The starting design was a nanobody (VHH) modelled against a NUDIX family hydrolase from Bacillota, or possibly one domain of it. Every structure and binding effect described here is a prediction and may be mistaken.

Target: MEKTVNKNYVYQGRIIKVRNDDALAENGNPCKREIVEHRGGAAILAVEEKKFVYLVRQYRYAYEKELLEIPAGKIEENENPYDTAIRELEEELGLKADKIEPFGEVYPTPGYCNEIIRLYLAEKFVRTHTHFDDDEYLESFKLTLDEAIKMIMDGTIKDSKTIVALLKYKEMQKG

Starting nanobody: QVQLQESGGGLVQAGGSLRLSCAASGNTLSKYGMGWYRQAPGKEREFVAAIGKKGRTLYADSVKGRFTISRDNAKNTVYLQMNSLKPEDTAVYYCASQIGDYWGQGTQVTVSS

Structure prediction before any mutation:
């Protein structure tokens, strides 16, 4: 087990904090550890008739492009991930679910970031289409599960939490 | 209440072209994405193409380069231009909203060899 000697914050922003810690390696030697702190996120796979899935086109500034993703967002201060997932489903797709199921966790960047993304599954939801004219919703796509899997295999879908959720759901359908 | 009406299907020789139309009632769906799906006899319904509310498109790999989805928001209508048709494209084609349960009745496309 490695030991932290000093936490040295070099940047503290709204979304992330960055540290360059003084630490001791397991052999006791001094070392530096670069860490990004992130409150984490929740993501939700909405499935209709065990066959159709919903993806959104999400602009990702770090890659300067739009990615195909399941709805997701960061956990706000004092918010639990379950409520984050329900909120993001409604905000991004206009879908309201009263009950969702935990669907695992992913560590997207364990080498230097402590972000955890909690996954959820919604198989029952209603549409809140009194707001369907609102430009606040992301552009969405309803795909068959099989086509979404093909898009993973050919590299069209690159977002890791989306790949994990889709493949996990497909594998569960095998029993 | 929303209704979708497909048209433009028919019989065509391999290599030919067809243009499918999907007219939505009213203008409420102009803010939603729309998609095309197809179902051949004895097979599950499969995704063909989608166009989002902002005009971004997605295509199944089997139709890329041959099919083009487009929309005319003033007419609340979505089109599927189908070129270089193959016998494997034979199916009933359905349009559907990308959010919601609105499906058309389907239009038959038959591609003869």
């Amino acid at each position: 087990m490695e030991k932290t000697v000093n936490k040295n914050y070099v940047y503290q922003g709204r979304i992330i904090k960055v540290r360059n810690d003084d630490a001791l390696a397991e052999n006791g030697n001094p070392c530096k550890r670069e860490i990004v702190e992130h409150r984490g996120g929740a993501a939700i796979l909405a499935v209709e008739e065990k066959k159709f899935v919903y993806l959104v086109r999400q602009y990702r500034y770090a890659y300067e492009k739009e990615l195909l993703e399941i709805p997701a967002g960061k956990i706000e201060e004092n918010e639990n991930p379950y409520d984050t997932a329900i909120r993001e489903l409604e905000e991004e797709l206009g879908l309201k679910a009263d009950k969702i199921e935990p669907f695992g966790e992913v560590y997207p960047t364990p080498g230097y970031c402590n972000e955890i993304i909690r996954l959820y599954l919604a198989e029952k939801f209603v549409r809140t289409h009194t707001h369907f004219d609102d430009d606040e919703y992301l552009e969405s796509f309803k795909l068959t599960l099989d086509e979404a899997i093909k898009m993973i295999m050919d590299g069209t879908i690159k977002d890791s939490k989306t790949i994990v959720a889709l493949l996990k759901y497909k594998e569960m359908q095998k029993g | 209440q929303v209704q979708l009406q497909e048209s433009g299907g028919g019989l065509v020789q391999a290599g030919g072209s067809l243009r499918l139309s999907c007219a939505a009632s009213g203008n409420t769906l102009s803010k939603y994405g729309m998609g095309w799906y197809r179902q051949a006899p004895g097979k599950e319904r499969e995704f063909v193409a989608a166009i989002g509310k902002k005009g971004r498109t997605l295509y199944a790999d089997s139709v890329k380069g041959r099919f083009t989805i487009s929309r005319d928001n003033a007419k609340n209508t979505v089109y599927l231009q189908m070129n270089s048709l193959k016998p494997e494209d034979t199916a009933v084609y359905y349009c559907a909203s990308q959010i919601g349960d609105y499906w058309g009745q389907g239009t038959q496309v038959t591609v003869s060899s």

Residues are numbered sequentially along each chain, without an antibody numbering scheme. The nanobody lay along the target strand running from S140 to T144. Its CDR2 gathered around the target's E139, just before that strand, while Q98 and G100 of CDR3 hydrogen-bonded to the target's K142. The framework also took part: binder Y37 and W103 rested against target F52, and binder F47 covered target L143, T144 and E147.

Each trial was compared with the reference, the best design up to that point.

## Trial 1

R56T and L58M, both in CDR2, produced a large increase in predicted affinity and gave a new reference. Binder R56 had formed a salt bridge with target E66, but had also placed its positive charge near target R57. The small, neutral T56 gave up the bridge, stayed against R57, reached F141 and hydrogen-bonded to E139 through its side chain. M58 touched target L68 and F141 just as leucine had. Relief of charge repulsion is a plausible explanation, although the mutations were not tested separately.

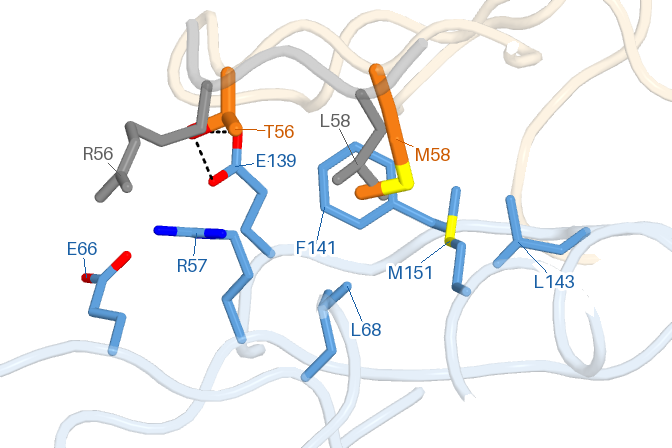
R56T and L58M near target R57, E66, L68, E139 and F141, with old side chains in gray, new ones in orange and target residues in blue. Here and below, any dashes link polar atoms that lie close in one sampled model; the text follows the consensus of the predictions, so the two can differ.

## Trial 2

With Y32N, T56L and Y59H, predicted affinity decreased sharply, and no reliable complex emerged. In the reference, binder Y32 in CDR1 lay against target R127 and F132, while Y59 only grazed E147. Asparagine has no ring to offer that surface, and leucine cannot make threonine's side-chain hydrogen bond to E139. Either loss may have mattered.

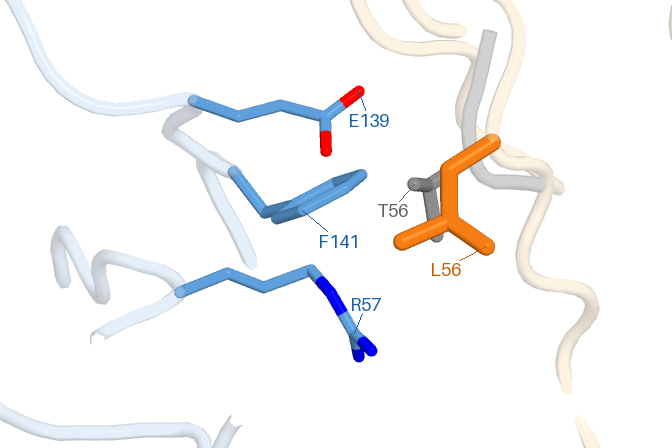
T56L laid onto the earlier design's pose, beside target R57, E139 and F141.

## Trial 3

The CDR2 pair I51V and G52L caused a large decrease in predicted affinity. Both original residues lay at the margin of target F141, with G52 also near E139, and the variant could not be placed with confidence. Glycine permits tight turns and close approaches, so leucine may have crowded the loop.

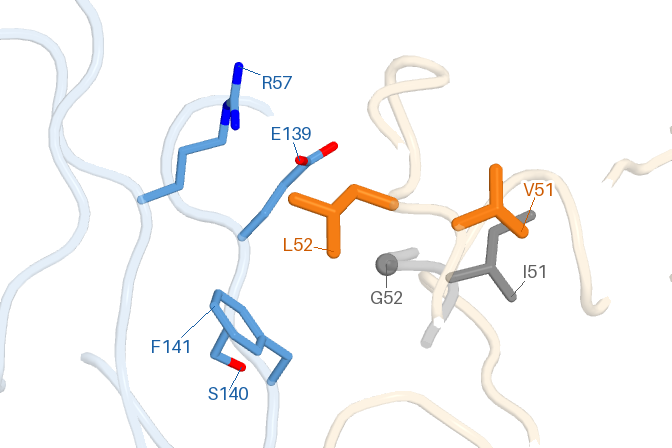
G52L and I51V near target R57, E139, S140 and F141.

## Trial 4

Predicted affinity decreased steeply with K53L, T56S and Y102P. Binder L53 still touched target Y137 but lacked lysine's hydrogen bond to its backbone. S56 kept a hydrogen bond to E139 but lost contact with R57 and F141, suggesting a role for threonine's methyl group. In CDR3, P102 abandoned target R127, and binder G100 lost its bond to K142. New contacts from framework Y37 and W103 evidently did not compensate.

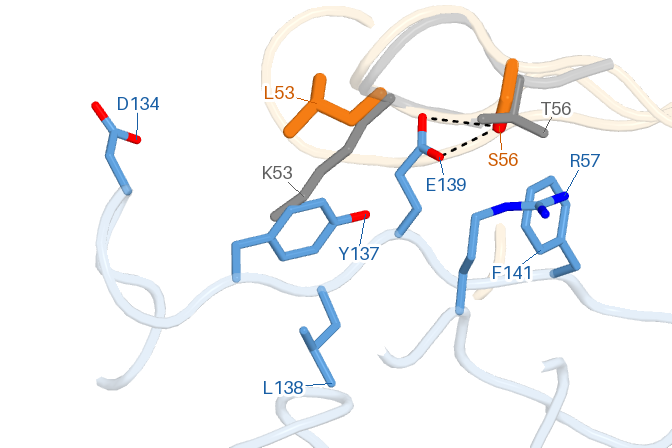
T56S and K53L among target R57, Y137, E139 and F141.

## Trial 5

K54R, T56R and I99L decreased predicted affinity by a wide margin. Binder R54 met target E139 much as lysine had. R56 recovered the salt bridge to E66, along with the unfavorable proximity to R57. In CDR3, I99 had nestled among target L93, L95, R127 and S140, whereas L99 lay against F132 and held R127 through its backbone. Both the renewed repulsion and the departure from the target's leucines are likely costs.

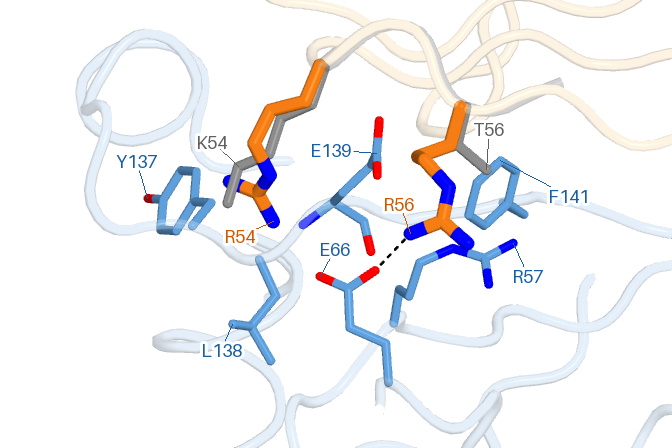
T56R and K54R beside target R57, E66, Y137 and E139.

## Trial 6

S97P and I99V, in CDR3, increased predicted affinity, and this variant became the reference. Proline has no backbone NH, and P97 lost serine's backbone hydrogen bond to target K142. The shorter V99 kept contact with L95 and formed a backbone hydrogen bond to R127. Nearby, binder D101 settled against target E48, and binder W103 against K142. Proline may have stiffened the loop in a useful shape, but its contribution cannot be separated from valine's.

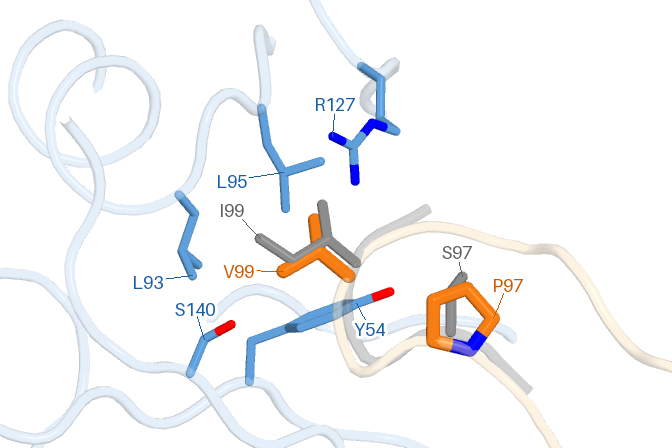
I99V and S97P near target Y54, L93, L95, R127 and S140.

## Trial 7

A large decrease in predicted affinity followed Y59A and P97W, and the binding position became uncertain. Binder Y59 and P97 had only brushed target E147 and K142, respectively, so lost contacts explain little. Such drastic changes in size may instead have disturbed the nanobody's own structure.

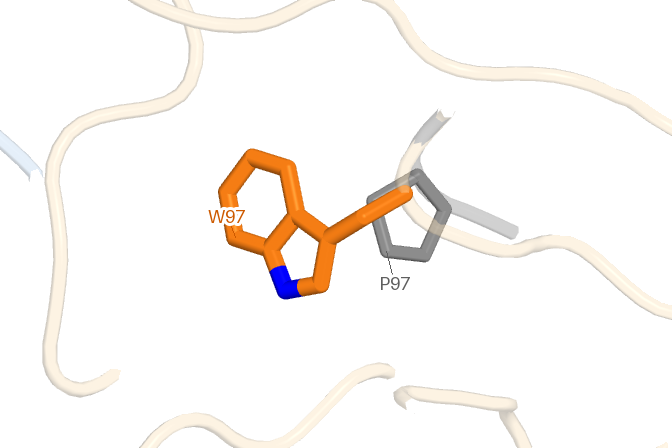
P97W, with no target residue close enough to be drawn.

## Trial 8

Together, S30D, K31V and M58L increased predicted affinity, and all were kept in the new reference. In CDR1, position 30 had no stable contact before or after, and position 31 exchanged a faint touch on target F132 for one on D134. Neighboring binder Y32 gained contact with R127. The restored L58 met target L68 and F141 as methionine had. These modest changes do not clearly explain the gain.

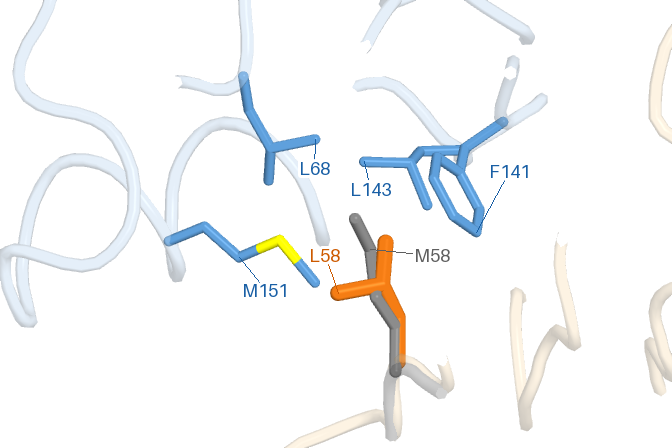
M58L beside target L68, F141, L143 and M151.

## Trial 9

G55Y and Q98K brought a sharp decrease in predicted affinity, leaving no dependable model of the complex. Binder G55 had bonded to target E139 through its backbone, in a turn that may not accommodate tyrosine. Q98 had lain against F141 and K142 and hydrogen-bonded to the K142 backbone. Lysine there would bring a positive charge close to the target's own lysine.

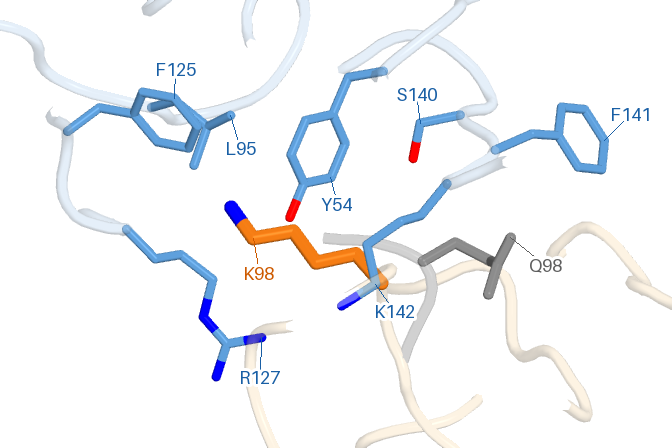
Q98K laid onto the earlier design's pose, near target S140, F141 and K142.

## Trial 10

For V99F and G100Y in CDR3, the decrease in predicted affinity was large. Binder F99 kept the backbone bond to target R127 but left L95 for F132. Y100 leaned on R127 and lost glycine's backbone hydrogen bonds to target Y54 and K142. Binder Y102 and W103 also lost contacts. The bulky rings seem to have displaced a closely fitted loop.

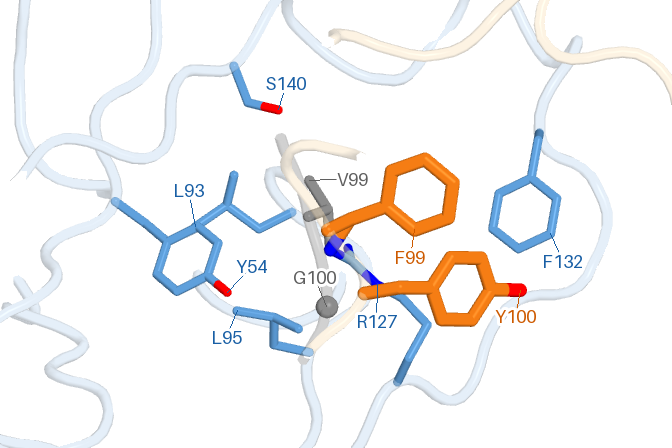
V99F and G100Y among target Y54, L95, R127 and F132.

## Trial 11

Predicted affinity decreased greatly with Y32K, G55K and Y59F, and no convincing placement was found. Binder Y32 had rested against target R127, where lysine would risk repulsion. G55K put a side chain into the CDR2 turn at E139, while Y59F removed a hydroxyl at the edge of the interface. The first two look more disruptive, though none was isolated.

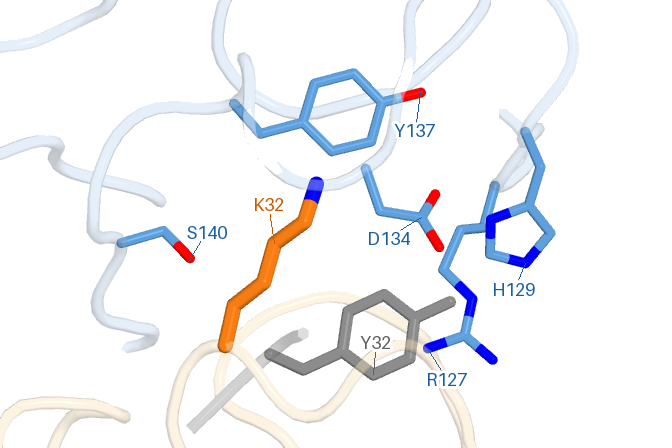
Y32K laid onto the earlier design's pose, near target R127, H129 and D134.

## Trial 12

Combining A50I, A96V and Y102R led to a steep decrease in predicted affinity. Binder I50 added contact with target L143 to that with F141, and V96 remained peripheral to K142. R102 lost tyrosine's contact with target R127, perhaps because the like charges repelled. Binder D101 and W103 also slipped away from E48 and K142, so the added hydrophobic contact came with a looser CDR3.

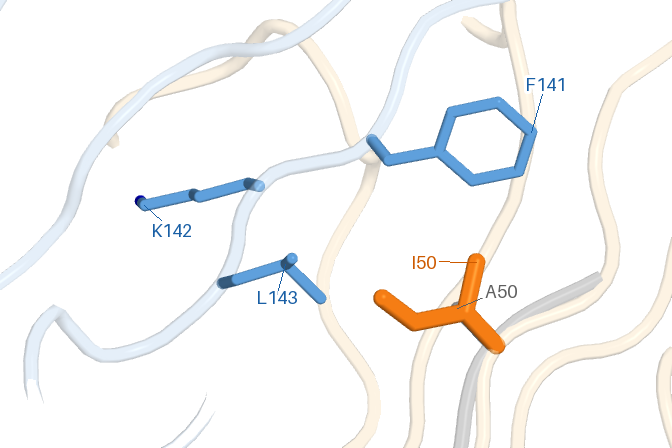
A50I beside target F141, K142 and L143.

## Trial 13

G52S and V99I decreased predicted affinity substantially, and the variant found no well-defined position. Binder G52 had sat near target E139 and F141, and V99 against L95 and R127. Because earlier designs had docked with I99, suspicion falls more on the serine, though the surrounding sequence had since changed.

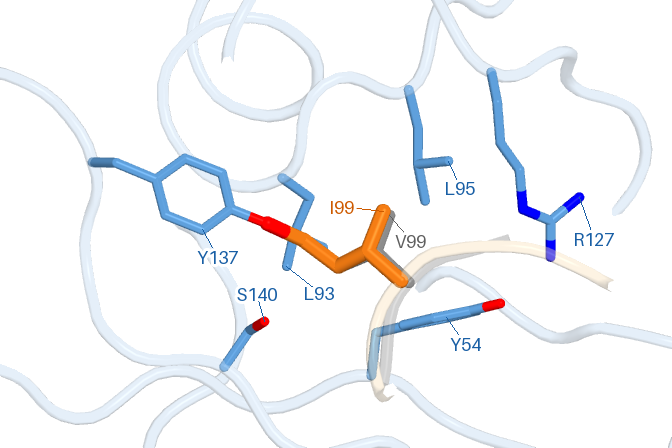
V99I near target Y54, L93, L95 and R127.

## Trial 14

The result of G52K, K53F and D101G was a large decrease in predicted affinity, without a trustworthy pose. Lysine added bulk at position 52, and phenylalanine could not reproduce binder K53's hydrogen bond to the target Y137 backbone. Removing D101 should have eased repulsion from target E48 and E49, but also removed its contact with E48. Any benefit was hidden in this combination.

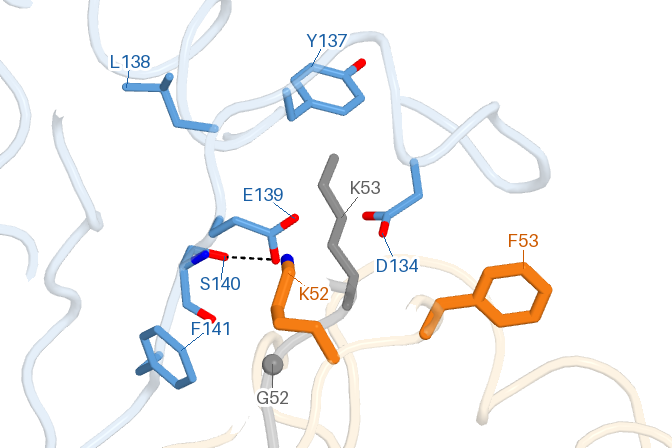
G52K and K53F near target Y137, E139, S140 and F141.

## Trial 15

With Y32A and G52S, predicted affinity decreased heavily. Binder A32 kept only a slight touch on target R127. S52 gained a hydrogen bond to target E139, but binder K54 and G55 lost their backbone bonds to it, and K53 lost contact with it too. The new bond apparently came at the expense of the loop's wider grip.

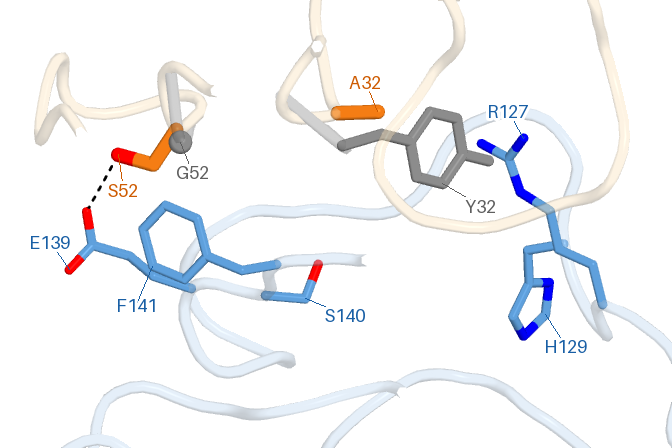
Y32A and G52S near target R127, E139, S140 and F141.

## The final design

The best design came from trial 8 and differed from the start by S30D, K31V, R56T, S97P and I99V. Its predicted affinity was far higher than at the start, and its interface was modelled with confidence.

Final nanobody: QVQLQESGGGLVQAGGSLRLSCAASGNTLDVYGMGWYRQAPGKEREFVAAIGKKGTTLYADSVKGRFTISRDNAKNTVYLQMNSLKPEDTAVYYCAPQVGDYWGQGTQVTVSS

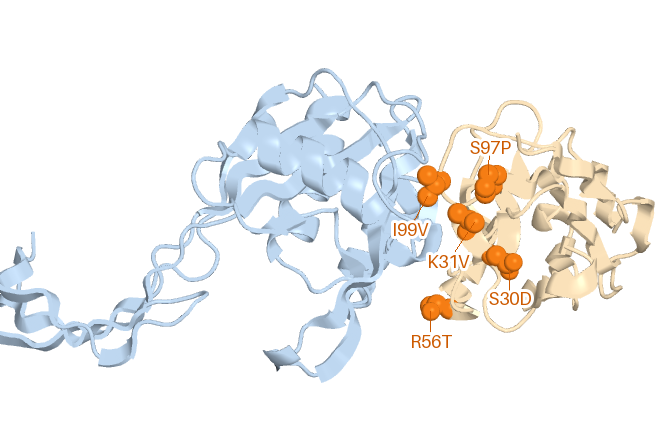
The whole final complex, with the target in pale blue, the binder in pale orange and side chains that differ from the start as orange spheres.

## What this target wants

Because mutations always came in groups, preferences at single positions remain inferences. Around target E139, the predictions favored a compact CDR2 that kept its backbone hydrogen bonds, with glycines at 52 and 55 and K53 reaching the Y137 backbone. They favored small, neutral threonine at 56 beside target R57, and accepted leucine or methionine at 58 against L68 and F141.

In CDR3, they favored P97 with V99 against target L95, and Q98 and G100 bonding to K142. Tyrosines at binder positions 32 and 102 suited target R127. Framework Y37, F47 and W103 supplied aromatic contacts to target F52 and the stretch from K142 to E147, but were never varied.

The predictions disfavored variants that added bulk at binder positions 52, 55, 99 or 100, or brought positive charge near target R57, R127 or K142. Added contacts did not raise predicted affinity when the loops' existing hold was lost.